Designing a nanobody against a YcfA-like protein

The target was a YcfA-like protein from Sulfobacillus, and the sequence used may represent a single domain of it.

Target sequence: MTAREVLRKLKKLGFVIDHVSGSHYILIGPQHQRTVVPFHGSRDLRQGTLLAIIKQAQVSEEVFRQL

Starting nanobody (VHH): QVQLQESGGGLVQAGGSLRLSCAASGGTISSYNMAWFRQAPGKAREFAAGISGRSGSTDYEDSVKGRFTISRDNAKNTMYLQMNSLKPEDTAVYYCAAEYALWDDITSEEEEYWYWGKGTQVTVSS

Co-folded model of the target and the binder:
Amino acid sequence: MTAREVLRKLKKLGFVIDHVSGSHYILIGPQHQRTVVPFHGSRDLRQGTLLAIIKQAQVSEEVFRQL
Amino acid sequence: QVQLQESGGGLVQAGGSLRLSCAASGGTISSYNMAWFRQAPGKAREFAAGISGRSGSTDYEDSVKGRFTISRDNAKNTMYLQMNSLKPEDTAVYYCAAEYALWDDITSEEEEYWYWGKGTQVTVSS
């Protein structure tokens, strides 16, 4: 799953971009949860990074994948 | 967060010209890949033209290539769409859109753009 796919799903969850720091998106969700998405173009995120993003977004992996 | 406001829409005769403006505030336009999308009556919103944030590279949908020119003025923090040789099929609401330019590219996928203006109506009469 690429950073663009992850950002698109976070957008559907109601996240907004708080700011950009270097090559990282800092996002805040509607319950004030914070997550960080590294942007490396079209490359897939590492699985550990992806799982951390989903956990910080406070959603299940199953829900996140269906978005 | 960047805020976008379009202006310059209106009624024009076929063969005429119009220049759209997209003024940005709350962010510097060179930090964003930006685009114009348009939505004709009864149709989906479609990519028309794009400009990448860092290099200023441009891309155009085939039906507007050669007639439309996207540009920007960083000093005025404004993007433009010069529309020449207008046709009735160019009638649409035109939207400006932006995404952070972490990588310098242009996408025609509207889901990739986070920031949108409210749109400006362009009507081309025959």

Every structure and binding effect here was computed, not measured, and may be mistaken. Residues are numbered sequentially along each chain, without an antibody numbering scheme.

The starting design met the target almost entirely through its CDR3 loop. Binder W114 lay against target L7, K11, V16, I17 and L27, where a helix meets the strands. Binder Y100 and L102 covered the strand and loop surface around target V20 and Y25, while binder W103 rested on target F39, H40 and G41. Along the helix, binder E99, D105 and E112 formed salt bridges with target R4, binder E111 leaned on target R8, and the backbone of binder Y113 hydrogen-bonded to target K11. From the framework, binder Q1 bonded to the backbone of target I17.

Each round made one or more swaps in the working design, meaning the best binder so far, and was judged against it.

Round 1. The swap E112D was predicted to strengthen binding greatly. The glutamate had lain against target R4 and formed a salt bridge with it. Aspartate kept those contacts and also paired with target R8, while binder T107 settled against target R4. These arginines sit one helical turn apart, and the shorter side chain probably held its charge where both could share it. D112 entered the working design.

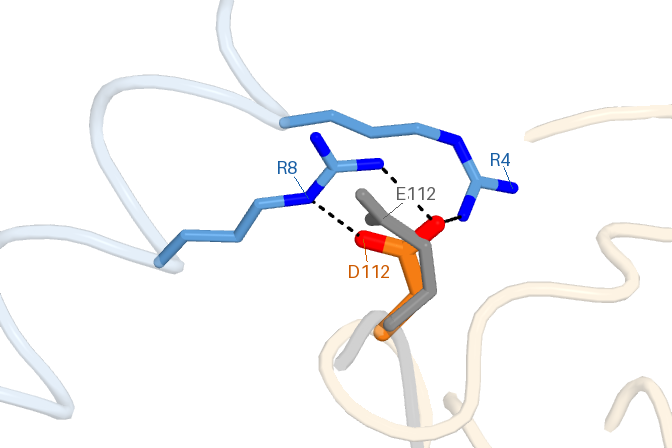
E112D beside target R4 and R8, with the old side chain in gray, the new one in orange and target residues in blue. Each close-up shows one of several predicted models, with close polar atoms joined by dashes; the text goes by what most predictions agree on, which may be fewer bonds.

Round 2. Y113W left predicted binding about the same. Tryptophan made the same hydrogen bond to target K11 as tyrosine had, through the backbone, which may be why one aromatic ring could replace another. Binder W103 lost the contacts it had by then with target A3 and L7, at no evident cost. The working design kept Y113.

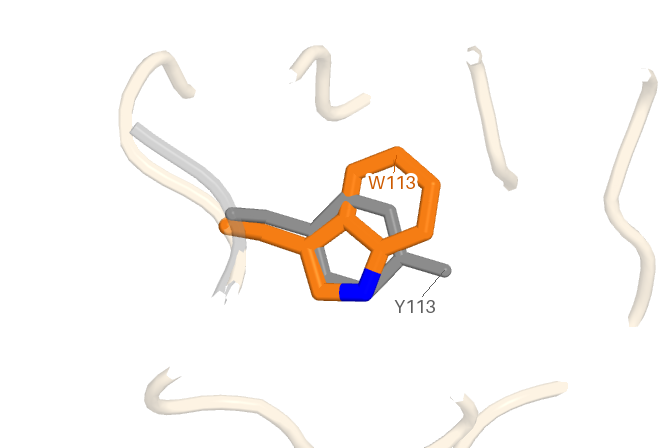
Y113W, with no target residue near enough to be drawn.

Round 3. L102W was predicted to weaken binding. Leucine had fitted against target V20, S23, Y25 and F39. Tryptophan touched all of these and reached target G22 too, but binder Y100 came away from target I17. The bulky ring may have gained its extra reach by disturbing a neighbor, so touching more of the target was no guarantee of a better fit. L102 stayed.

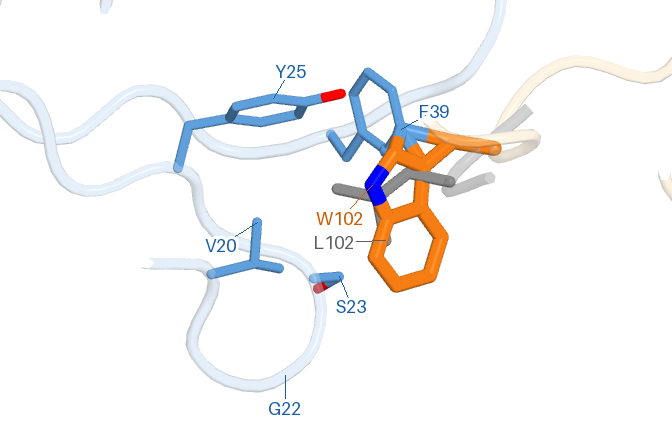
L102W with target V20, G22, S23, Y25 and F39.

Round 4. Made together, W103H and E109I were predicted to strengthen binding. In the working design, binder W103 had spread over target A3, R4, L7, Y25 and F39. The smaller, polar histidine stayed against F39 and hydrogen-bonded to R4. Binder E109 had only grazed target R8, whereas isoleucine lay against it, plausibly using the hydrocarbon stretch of the arginine. Binder T107 also gained a hydrogen bond to target R4, and binder D112 stopped packing against R4 while keeping its salt bridges. Neither swap was tested alone, so the credit belonged to the pair, and both were carried forward.

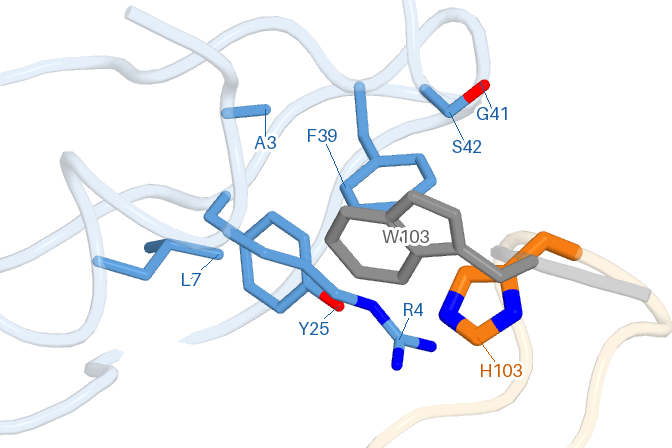
W103H among target residues including A3, R4, L7, Y25 and F39.

Round 5. With E99W, binding was predicted to weaken sharply. The salt bridge from the glutamate to target R4 gave way to contact between tryptophan and target F39. Binder H103 also moved its hydrogen bond from target R4 to the backbone of target F39. A new aromatic contact apparently could not repay the loss of polar partners around the arginine, and the swap was dropped.

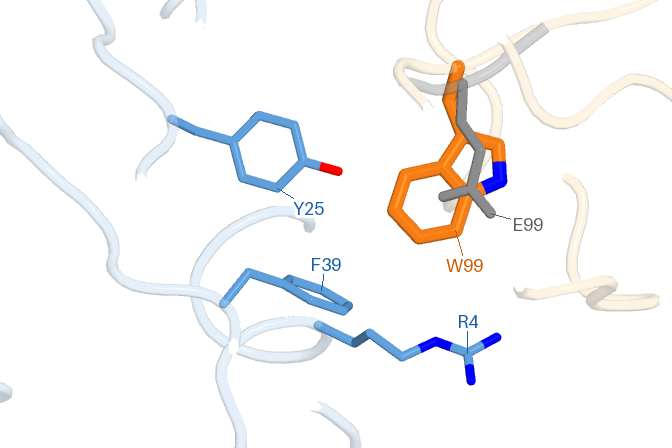
E99W with target R4, Y25 and F39.

Round 6. Y115F made no appreciable difference to predicted binding. Tyrosine had only brushed target I17, and phenylalanine found no lasting contact, suggesting that the hydroxyl contributed little at this edge of the interface. The hydrogen bond from binder T107 to target R4 disappeared without a clear penalty. The working design was unchanged.

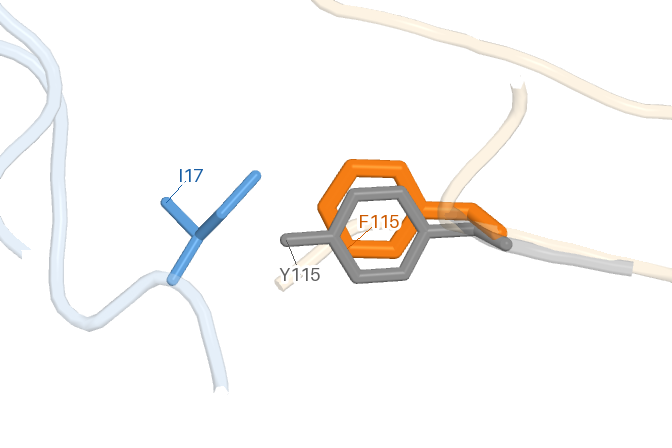
Y115F near target I17.

Round 7. The pair E111L and Y113K was predicted to weaken binding greatly. Binder E111 had rested on target R8, and both original residues had made backbone hydrogen bonds to target K11. The variant could not be placed reliably on the target, so its contacts were unknown. Removing an acid and adding a lysine beside a positively charged helix may have been unfavorable, as may losing the aromatic ring. Neither swap was kept.

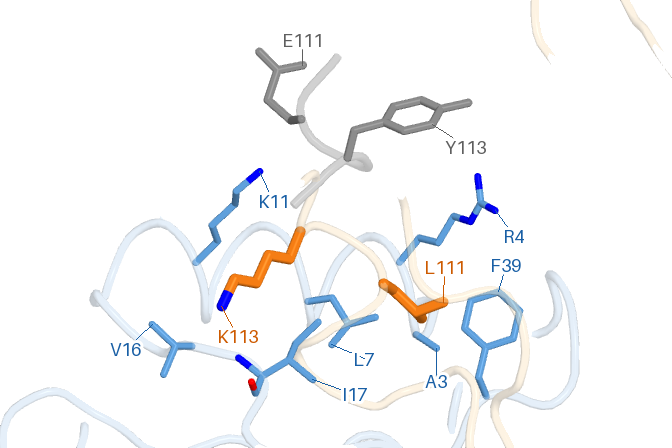
E111L and Y113K laid onto the earlier design's pose, with target residues including R4, L7, K11, V16 and I17.

Round 8. Combining E99G with T107W was also predicted to weaken binding by a wide margin. Both original residues had engaged target R4, E99 through a salt bridge and T107 through a hydrogen bond and packing. No trustworthy binding arrangement emerged for the variant. Losing the acid was a plausible cause, in line with round 5, but the flexibility of glycine or the bulk of tryptophan could have contributed. Both swaps were discarded.

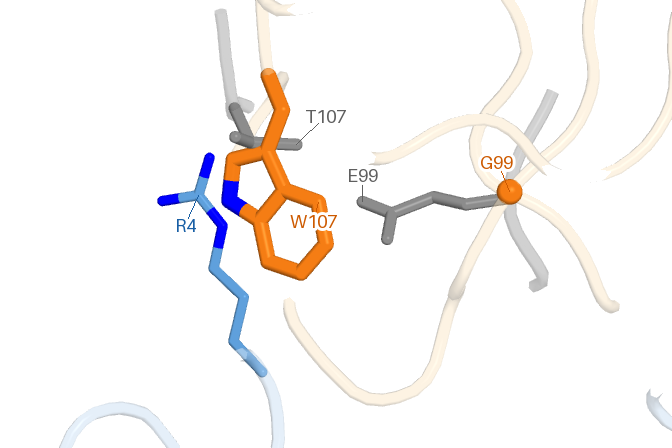
T107W and E99G with target R4.

Round 9. After E111V, predicted binding was essentially unchanged. Valine lay against target R8 and preserved the backbone hydrogen bond to target K11, although binder T107 lost its hydrogen bond to target R4. The glutamate had formed no salt bridge here, which may explain why its charge was dispensable. With no gain to carry forward, the working design retained E111.

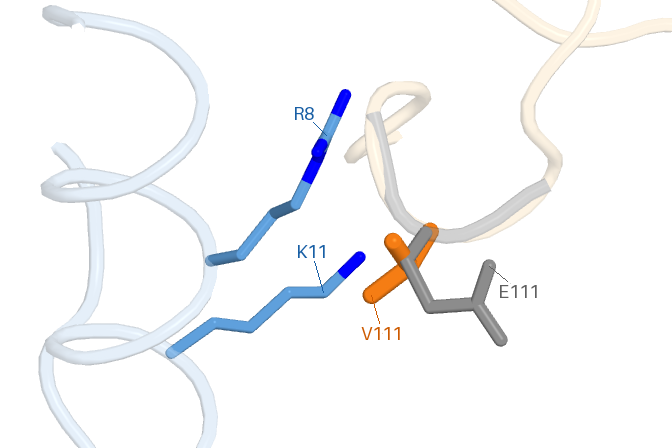
E111V with target R8 and K11.

Round 10. E111D was predicted neither to strengthen nor to weaken binding noticeably. The shorter acid kept the contact with target R8 and the backbone bond to target K11, and binder T107 again lost its bond to target R4. The same shortening had helped at binder position 112, where it brought a new salt bridge. Here it brought none, and it was not adopted.

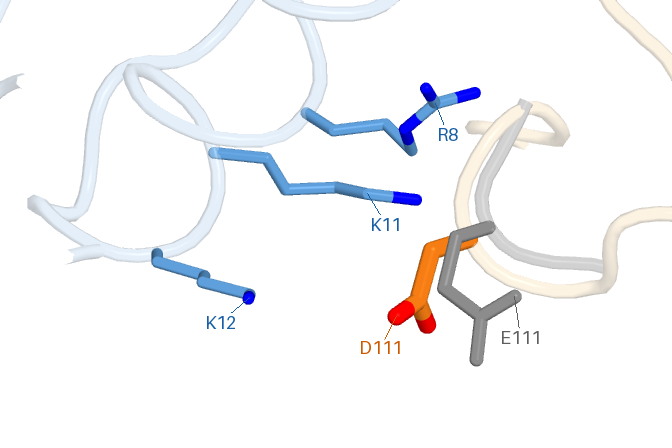
E111D with target R8, K11 and K12.

Round 11. Predicted binding held roughly steady with L102T. Leucine had been touching target V20, S23 and Y25, and the smaller threonine kept S23 and Y25 but no longer reached V20. At target R4, binder D112 regained its packing as binder T107 lost its hydrogen bond. Taken with round 3, this suggested that position 102 accepted a smaller side chain more readily than a much larger one. Leucine remained in the working design.

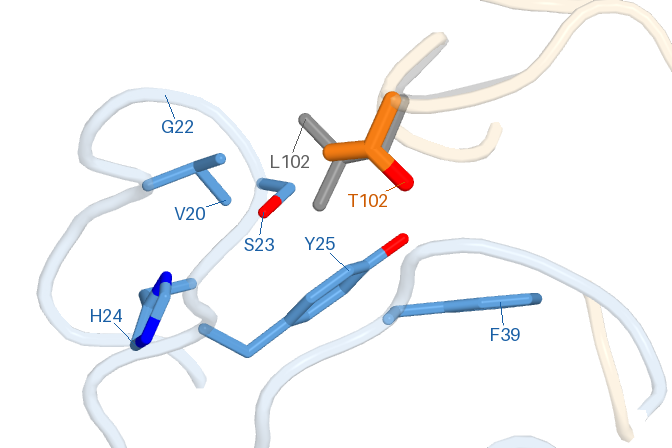
L102T with target V20, G22, S23, H24, Y25 and F39.

Round 12. Y113A together with W114F was predicted to weaken binding severely. Binder Y113 had bonded to target K11 through its backbone, and binder W114 had covered target L7, K11, V16, I17 and L27. The variant's placement was too uncertain to assign new contacts. Phenylalanine may have been too small for that largely hydrophobic patch, and alanine may have left the loop less well supported, but the effects could not be separated. The pair was rejected.

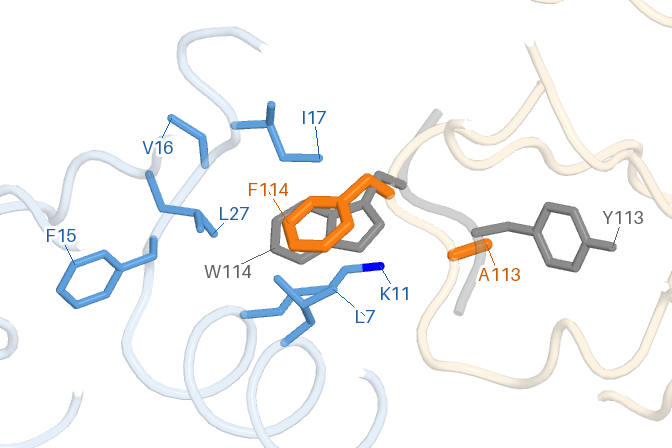
W114F and Y113A with target L7, K11, F15, V16, I17 and L27.

Round 13. For L102P with W114D, the prediction was a large weakening of binding. Proline kept the contacts that leucine had made with target V20, S23 and Y25. Aspartate formed a salt bridge with target K11 but gave up all of the tryptophan's packing, and binder Q1 and Y100 both lost hold of target I17. Binder H103 shifted from target R4 to target Y25, and binder D105 came against target F39. Putting a charge in place of a large ring on a hydrophobic patch seemed the likelier cause, although proline could also have distorted the loop. Neither swap went forward.

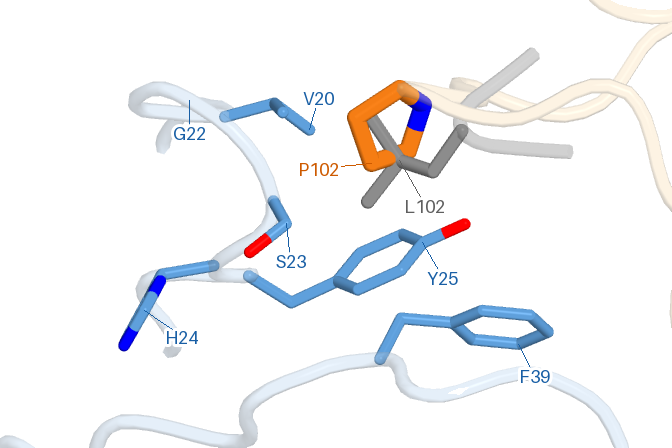
L102P with target V20, G22, S23, H24, Y25 and F39.

Round 14. On its own, Y113N was predicted to weaken binding greatly. The backbone hydrogen bond to target K11 survived, so the residue's own contacts did not explain the result. Further along the loop, binder T107 came away from target R4 and binder I109 from target R8. Since tryptophan had been tolerated at position 113, a large aromatic side chain there may have helped to hold CDR3 in shape. Y113 was retained.

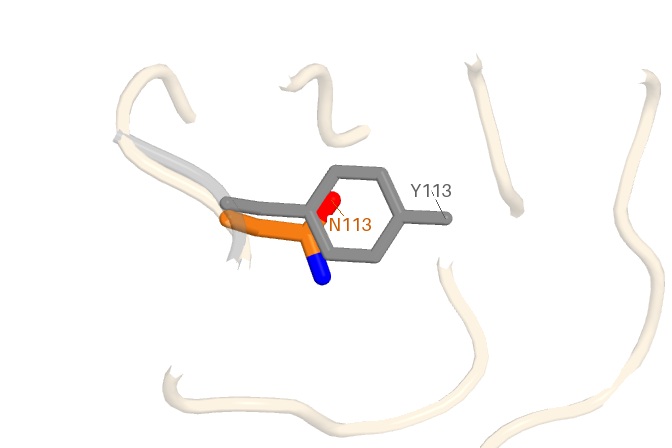
Y113N, with no target residue close enough to appear.

Round 15. The swaps I109Q and D112E were predicted to weaken binding sharply. Glutamine did not maintain the contact that isoleucine had made with target R8. Glutamate at binder position 112 lay against target R4 and paired with it, but no longer with target R8. Binder D105 and T107 lost their polar bonds to target R4, although binder H103 gained packing there. The result fitted the value of engaging both arginines suggested by round 1, though each swap's share was unknown. The working design kept I109 and D112.

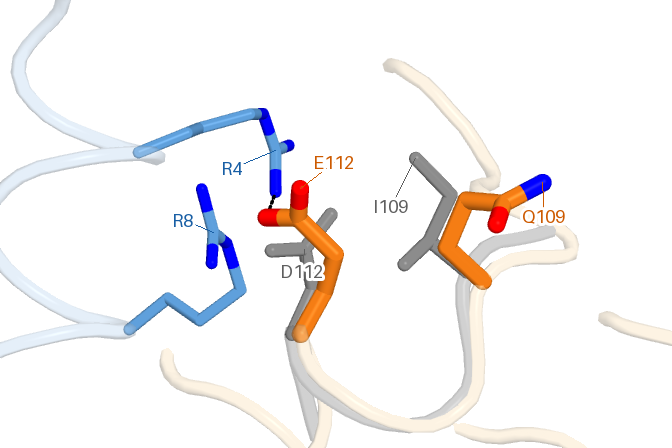
D112E and I109Q with target R4 and R8.

Round 16. When E111D was combined with Y115P, binding was predicted to weaken greatly. Binder E111 had contacted target R8 and K11, while binder Y115 had scarcely reached target I17. The variant had no dependable position on the target. Because E111D alone had been neutral, suspicion fell on the proline, alone or in combination. Proline restricts the backbone and lacks an amide hydrogen, so it may have unsettled the adjacent binder W114. Both swaps were dropped.

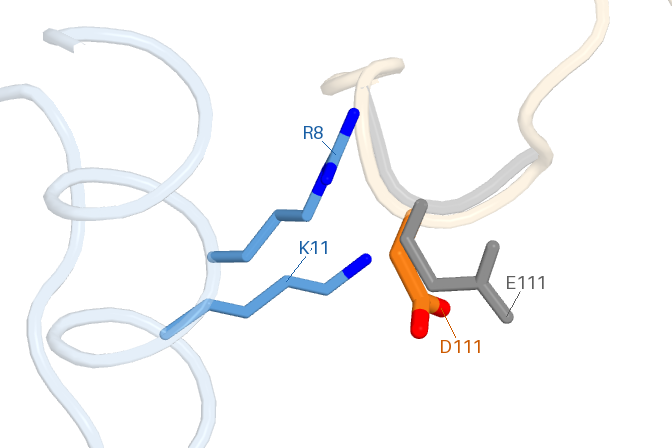
E111D with target R8 and K11.

The best design overall was the one from round 4, carrying W103H, E109I and E112D. It was predicted to bind far more strongly than the starting design, with moderate confidence in its modelled interface.

Final sequence: QVQLQESGGGLVQAGGSLRLSCAASGGTISSYNMAWFRQAPGKAREFAAGISGRSGSTDYEDSVKGRFTISRDNAKNTMYLQMNSLKPEDTAVYYCAAEYALHDDITSIEEDYWYWGKGTQVTVSS

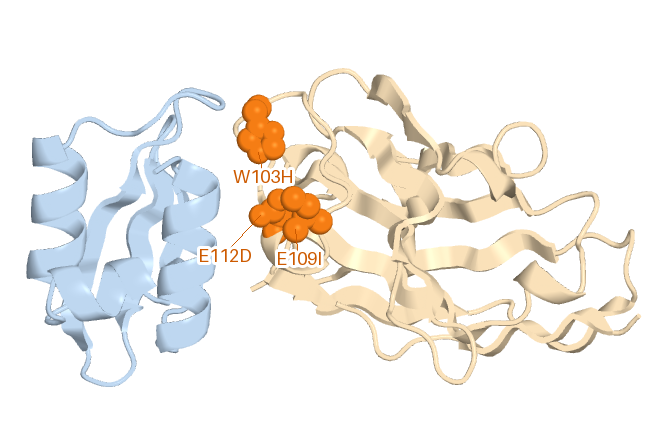
The whole final complex, with the target in pale blue, the binder in pale orange and the side chains that differ from the start as orange spheres.

The predictions favored a binder that engaged both R4 and R8 on the target's helix. Around target R4, that meant acids at binder positions 99 and 105 and a polar histidine at 103. The hydrogen bond from binder T107 appeared dispensable. Binder position 112 favored a short aspartate that paired with both arginines, and position 109 supplied a hydrophobic side chain against target R8, although the gains from binder H103 and I109 were seen only together.

On the neighboring hydrophobic surface, the favored design kept a large aromatic residue, binder W114, against target L7, V16, I17 and L27, though this position was never changed alone. Binder Y100, which was never varied, and a modestly sized residue at 102 covered the region around target Y25. Binder position 113 appeared to need an aromatic side chain, whereas 111 accepted valine or aspartate and 115 accepted phenylalanine.

The predictions argued against removing the acid at binder position 99, placing tryptophan at 102 or giving up the ring at 113. With less certainty, because the swaps came in pairs, they also argued against a smaller or charged residue at 114 and a proline at 115.